The target is a PadR family transcriptional regulator from Intestinibaculum porci, or possibly one domain of it: MRTLKFAVLGILSLKPMNEEEIGQTISQDIGCFWSTKHIQVIPEINRLTKEGLITKNPDGYNITHKGSAELDQWLVKDQALDNTAKDIFSLRMYFSHRMDDERICELLQSQKIQHEAKQKFLQVILRQKYKSGHPSHEERGYYLLLKGSIEREDFYVNWLNECLDYIQEESKGQD

The starting binder is a nanobody, numbered sequentially along its chain: EVQLVESGGGLVQAGGSLRLSCVASGITVSESGMAWYRQPPGNERDWVATIGPDGIDYADSVKGRFTVSRDNAKNTLYLQMNSLEPEDTATYYCWDQKYNIWGQGTLVTVSS

The predicted pose of the binder on its target:
Amino acid sequence: MRTLKFAVLGILSLKPMNEEEIGQTISQDIGCFWSTKHIQVIPEINRLTKEGLITKNPDGYNITHKGSAELDQWLVKDQALDNTAKDIFSLRMYFSHRMDDERICELLQSQKIQHEAKQKFLQVILRQKYKSGHPSHEERGYYLLLKGSIEREDFYVNWLNECLDYIQEESKGQD
Amino acid sequence: EVQLVESGGGLVQAGGSLRLSCVASGITVSESGMAWYRQPPGNERDWVATIGPDGIDYADSVKGRFTVSRDNAKNTLYLQMNSLEPEDTATYYCWDQKYNIWGQGTLVTVSS
Repeated sequence: MRTLKFAVLGILSLKPMNEEEIGQTISQDIGCFWSTKHIQVIPEINRLTKEGLITKNPDGYNITHKGSAELDQWLVKDQALDNTAKDIFSLRMYFSHRMDDERICELLQSQKIQHEAKQKFLQVILRQKYKSGHPSHEERGYYLLLKGSIEREDFYVNWLNECLDYIQEESKGQD
Repeated sequence: EVQLVESGGGLVQAGGSLRLSCVASGITVSESGMAWYRQPPGNERDWVATIGPDGIDYADSVKGRFTVSRDNAKNTLYLQMNSLEPEDTATYYCWDQKYNIWGQGTLVTVSS
């Protein structure tokens, strides 16, 4: 399933946008909760145009009736829990008994610093975007996802601190 | 390859000023959320400021004294530090949101 297809259709269902605006919305807003590292927006826009799901007009690209219908059908599909995430850190942690305590603590600290930076950034974005009021109804999905992402980063930081405490306490017991 | 390189650190007397630079390669500073952090000797890394799409936020301890700016032609993020205090002594790092990467840091020492 082409997930980028439905990201572009969803963005254009809000308002017409040119190629640059679509790319910026994906990288800046959706990028807070969806990896954008290898996303190629221009080829997807071209494909959607050929399929008749969007059209290029003077005010930018617009979603068509066909595109809107496909988006609505996709939005209501059942979604199984996604358990296919591959996480190198988790794999390394599973085999951590093969690592020096100093090395595993360095790994844990490195992860903690990264999650702390991400959490702070998301908090700043939340404050900047909604400093003067509540989100609009159109923005409720983004707002709730942003809050959920902040809570997830908080969990990781707390969990990594617990891991560090565990390793450090274990080291004292071995002295 | 994405890389951030800080420079401009050094020894300065209290009340003085420094401007730090963070030169980016492999990303465009105008299109990325970026931040400055600092790590005082023997302490954890503290947030200093974040530049995002809707503006710039500062830590309370640096508001009014520090200013973030960028030069898109040089692909560089700046931290202008004025009215420096001994408590500002730290290694300063820039950070990029998109790739979640850090620079190597630049040391700022503020003497009494």

All structures and effects on binding here are estimates from a computer model, not measurements.

K98L, in the binder's CDR3, has a neutral predicted influence on binding. The lysine only grazes the target's loop residues T36 and K37, and leucine does the same, so the charge here seems to matter little. The starting design remains the current lead.

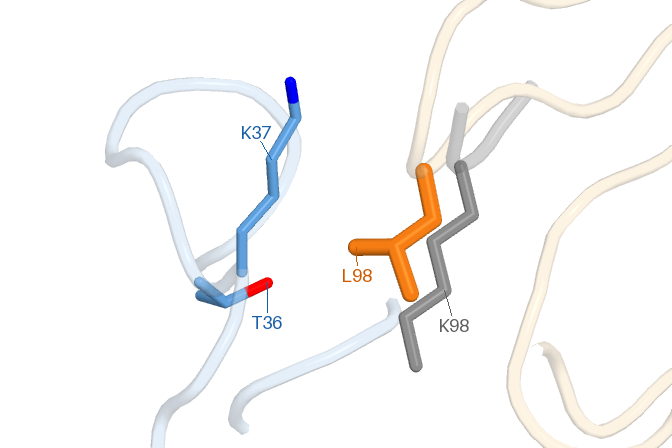
K98L beside target T36 and K37, with the old side chain in gray, the new one in orange and target residues in blue. Dashes in these pictures mark polar contacts in a single prediction; the description keeps to bonds found in a majority of the models.

With K98Q at the same position, the binder's predicted hold on the target stays about the same. The glutamine amide forms a hydrogen bond to target T36, and binder D57 gains one to target Q128. Polar bonds open to solvent often add little, because water serves almost as well as a partner. The edit is not kept.

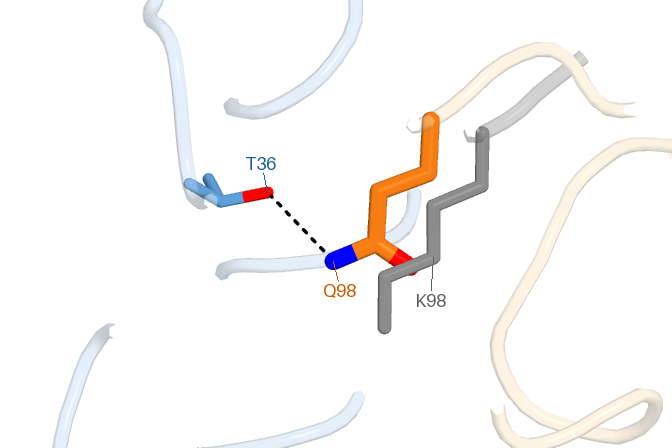
K98Q beside target T36.

The mutant carrying W95I and N100Y, both in CDR3, looks like a far worse binder than the current lead in the prediction. Binder W95 normally lies against A117, K118 and F121 on a target helix, while N100 just brushes target Q114. The mutant cannot be placed reliably on the target. Isoleucine offers much less surface than tryptophan, a plausible cause, but the added tyrosine could also be responsible. Both edits are dropped.

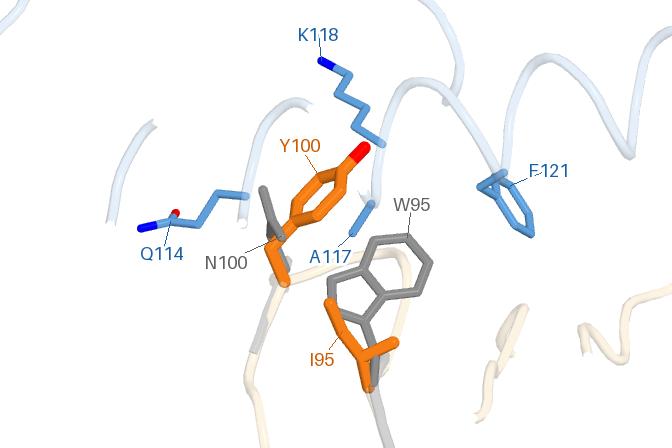
W95I and N100Y laid onto the earlier design's pose, with target Q114, A117, K118 and F121.

Under D57N and W95Y, the modelled interface becomes far weaker. Binder D57, in CDR2, rests against target V124 and forms a salt bridge with R127, which uncharged asparagine cannot do. Tyrosine keeps position 95 aromatic but is smaller than tryptophan. No dependable binding arrangement emerges to separate the two effects, and the current lead stands.

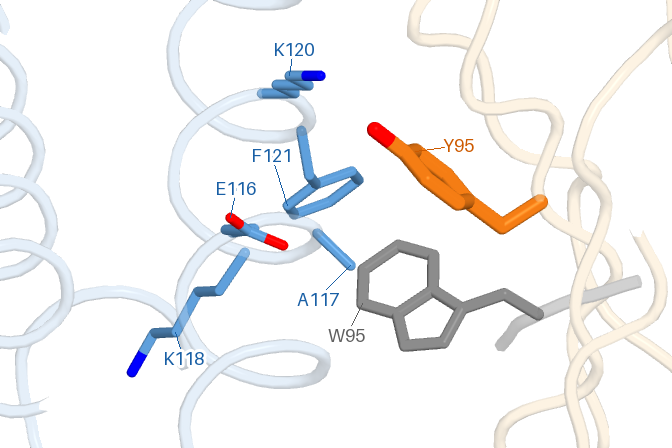
W95Y with target E116, A117, K118, K120 and F121.

With G33Y in CDR1 and D57Y in CDR2, predicted affinity falls far below that of the current lead. Where glycine hardly reached target F121, Y33 presses against F121 and I125. Y57 contacts target V124 and Q128 and hydrogen-bonds to the latter, but gives up the R127 salt bridge. Binder T50, P53 and G55 also lose their contacts with target F121, I125 and Q128, respectively. The new rings may make their own contacts at the cost of pushing CDR2 away, and neither is kept.

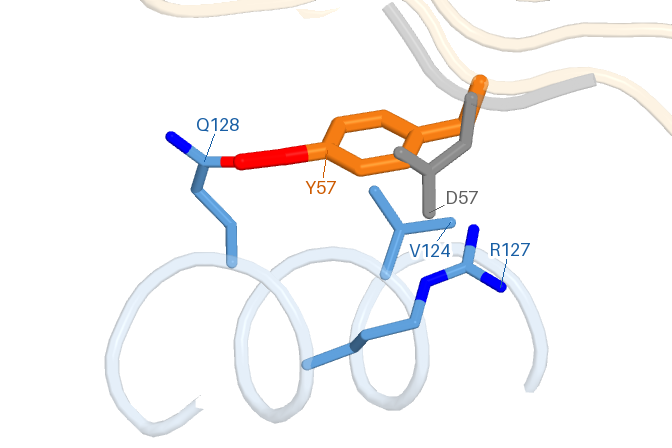
D57Y with target V124, R127 and Q128.

Applied alone to the current lead, G33N is predicted to disfavor binding strongly. The mutant has no trustworthy placement on the target, so its contacts cannot explain the loss. Since both replacements of binder G33 appear in much poorer mutants, the likely reading is that target F121 needs the space glycine leaves, or that CDR1 needs glycine's backbone freedom. G33 stays.

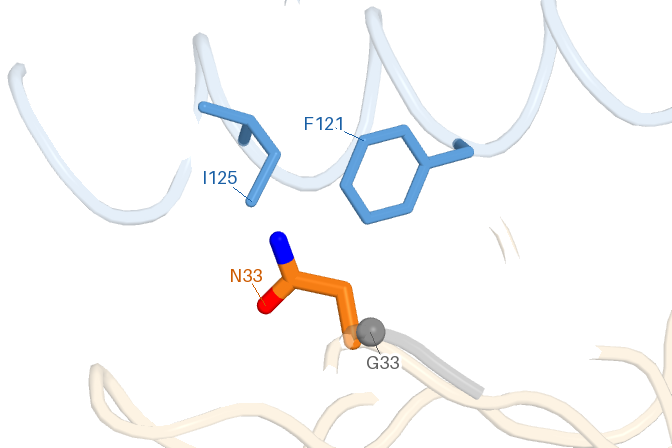
G33N with target F121 and I125.

Q97Y, in CDR3, has a neutral predicted influence on binding. Glutamine contacts only target F121, whereas tyrosine lies among C32, K118, F121 and L122 and hydrogen-bonds to the C32 backbone. A ring suits this largely nonpolar patch, yet the extra contacts bring no clear gain, and the current lead is unchanged.

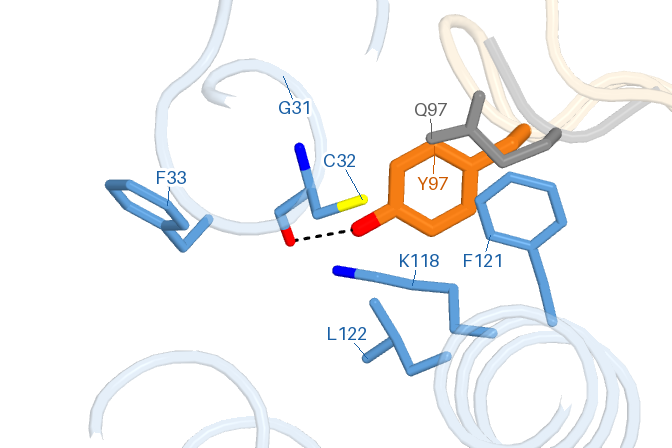
Q97Y with target C32, K118, F121 and L122.

When Q97Y is paired with N100T, the binder's predicted hold on the target tightens. Y97 makes the same contacts as it does alone. T100 forms a backbone hydrogen bond to target Q114, which asparagine scarcely reached. Binder W95 and framework residue W102 also gain hydrogen bonds to Q114, and W102 settles against it. Threonine's branched side chain may steady CDR3 in a shape that gathers these groups around the glutamine. N100T makes the difference from the previous mutant, though it may depend on Y97. This mutant becomes the current lead, with both edits carried forward.

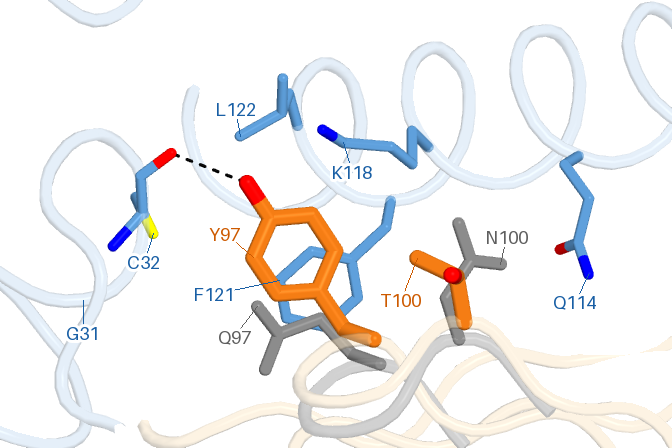
Q97Y and N100T with target C32, Q114, K118, F121 and L122.

The P53W mutant, edited in CDR2, looks like a better binder than the current lead in the model. Proline contacts target Q28 and I125, and tryptophan keeps both while extending to F121. Binder D54 gains a backbone hydrogen bond to target Q128, although Y97 loses its hydrogen bond and packing with target C32. The broad indole ring probably covers more of the nonpolar helix face, outweighing that loss. P53W joins the current lead.

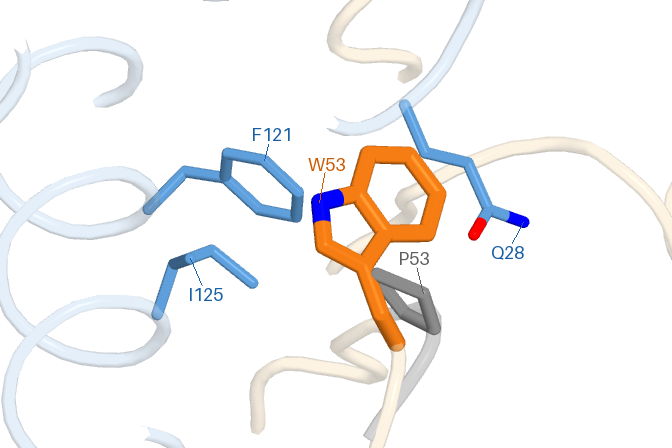
P53W with target Q28, F121 and I125.

Under K98Q, now on this background, the predicted interface becomes neither stronger nor weaker. Like lysine, the glutamine only skims target T36 and K37. Its earlier hydrogen bond to T36 does not return, which suggests that bond was incidental. K98 stays.

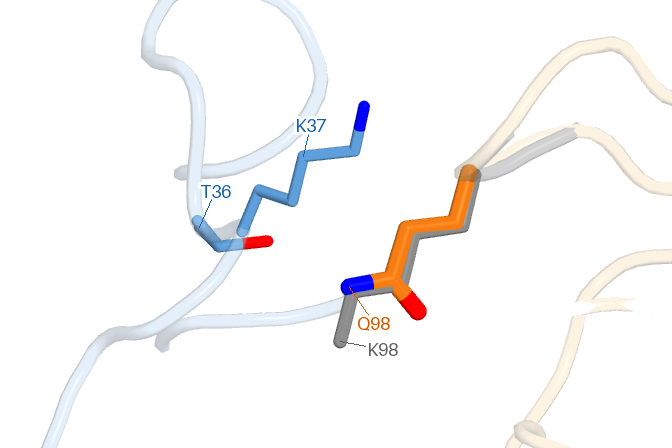
K98Q beside target T36 and K37.

With G52N in CDR2 and K98S in CDR3, predicted affinity roughly matches the current lead. Binder G52 sits just within reach of target F121, I125 and Q128, while asparagine rests on F121 and hydrogen-bonds to Q128. S98 remains marginal, near target K37. Binder D54 gains a salt bridge with target K129, and W47 and W53 pick up target V124 and C32, respectively. However, binder D54 and G55 both lose their backbone hydrogen bonds to Q128. The gains and losses appear to cancel, and neither edit is kept.

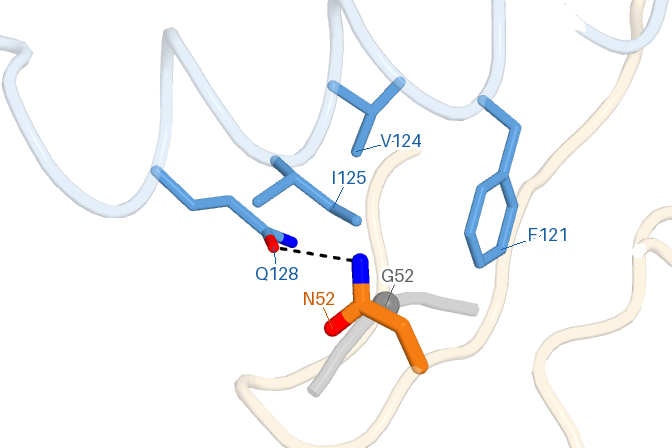
G52N with target F121, V124, I125 and Q128.

Applied to the current lead, W95M with Y99L is predicted to disfavor binding strongly. Methionine retains only target A117, losing tryptophan's packing with K118 and F121 and its hydrogen bond to Q114. L99 does not sustain tyrosine's contact with target K37. Binder W102 also lets go of Q114, and T100's backbone bond to it gives way to another hydrogen bond. Binder K98 now reaches target S27 and G31, suggesting that CDR3 shifts without its two rings. Either edit could be responsible, and both are dropped.

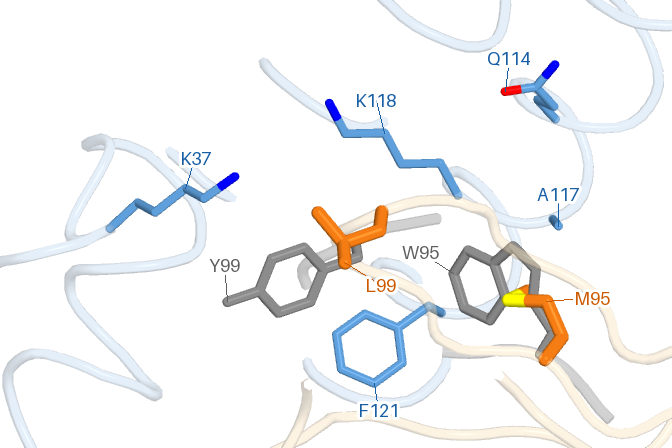
W95M and Y99L with target K37, Q114, A117, K118 and F121.

E31L in CDR1, together with D57E in CDR2, has a neutral predicted influence on binding. Binder position 31 stays at the rim, near target S27 and Q28. E57 preserves the V124 contact and the R127 salt bridge, as a longer acid reasonably can, but lacks aspartate's hydrogen bond to target Q128. Binder Y97 regains target C32 and K98 bonds to the target T36 backbone, while W102 loses its hydrogen bond to Q114. The current lead is unchanged.

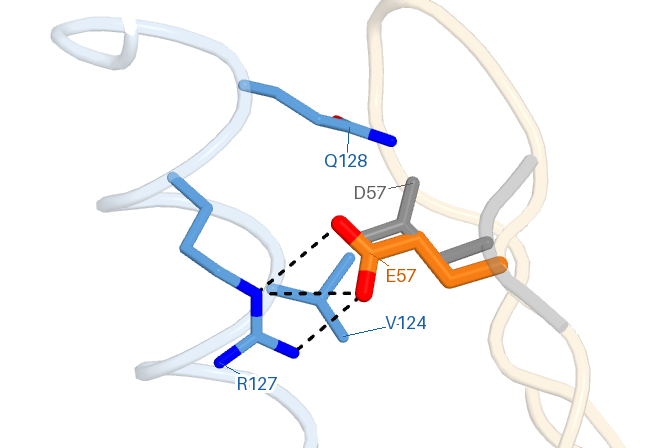
D57E with target V124, R127 and Q128.

With E31L alone, the binder's predicted hold again stays about the same. Leucine, like glutamate, makes only glancing contact with target Q28, so it probably buries too little surface to help. Binder Y97 recovers target C32 and K98 leans on target K37 to no clear benefit, and the edit is set aside.

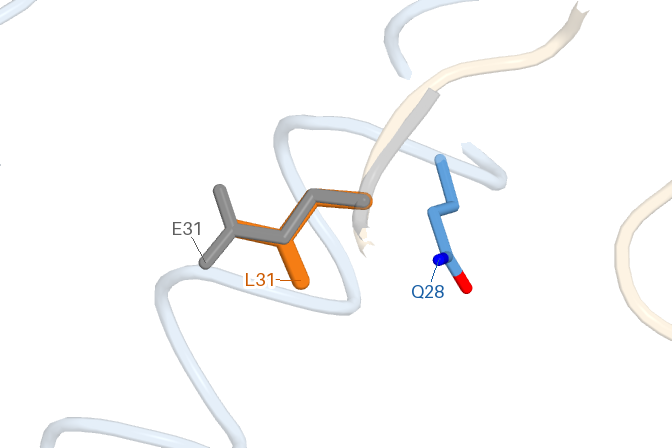
E31L beside target Q28.

The mutant with G55I and D57E, both in CDR2, looks in the model like neither a better nor a worse binder than the current lead. Isoleucine trades glycine's backbone hydrogen bond to target Q128 for packing against I125 and Q128. E57 keeps all of aspartate's contacts, including the salt bridge. Binder W53 loses target I125 and D54 loses its backbone bond to Q128, while Y97 and K98 gain target C32 and T36, respectively. Neither edit is carried forward.

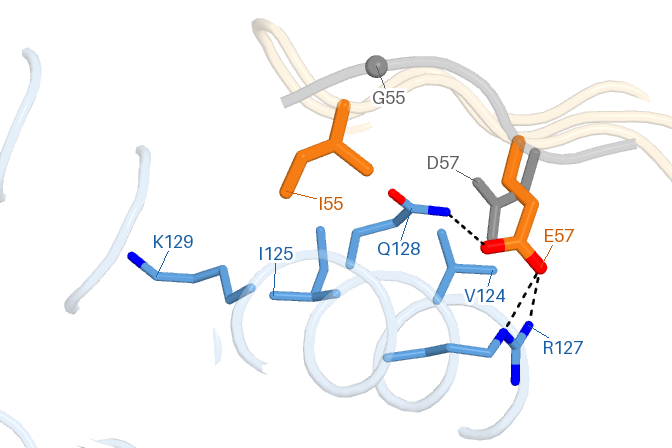
G55I and D57E with target V124, I125, R127, Q128 and K129.

Under G55I alone, the predicted interface is likewise neither stronger nor weaker. I55 again lies against target I125 and Q128, while binder W53 gives up I125 and touches target S27. Both CDR2 backbone bonds to Q128 disappear, and binder D57 shifts its packing from target V124 to Q128 as W47 takes up V124. Isoleucine seems mainly to take over surface that its neighbors already cover, and G55 stays.

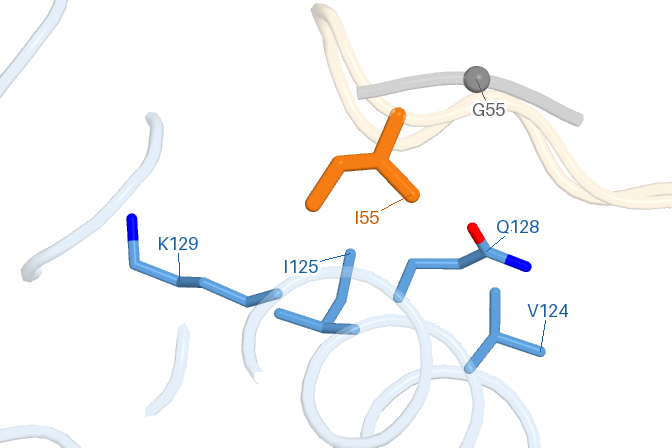
G55I with target V124, I125, Q128 and K129.

The best design overall carries P53W, Q97Y and N100T, and is predicted to bind better than the start, with moderate confidence in its interface: EVQLVESGGGLVQAGGSLRLSCVASGITVSESGMAWYRQPPGNERDWVATIGWDGIDYADSVKGRFTVSRDNAKNTLYLQMNSLEPEDTATYYCWDYKYTIWGQGTLVTVSS

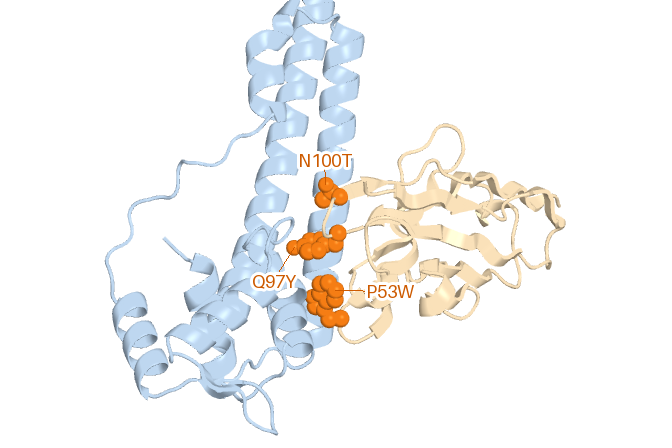
The final complex, with the target in pale blue, the binder in pale orange and the side chains that differ from the start as orange spheres.

The predictions favor a binder that covers the target helix from I113 to Q128, with aromatic side chains around F121. On the binder, that means tryptophan at 53 and 95, and tyrosine at 97 paired with threonine at 100. Binder Y37, W47, T50 and W102 line the same helix, and Y99 reaches target K37, though their individual contributions are untested. The helix's polar residues find partners too: target Q114 in binder W95, T100 and W102, target Q128 in the CDR2 backbone, and target R127 in an acid at binder position 57, where aspartate and glutamate fare alike.

The predictions argue for keeping glycine at binder position 33. They also caution against replacing W95 or removing the charge at 57, since every such mutant fares far worse, although each carries a second edit. The substitutions tried at binder positions 31, 52, 55 and 98 are tolerated but bring no predicted gain, even when they add contacts.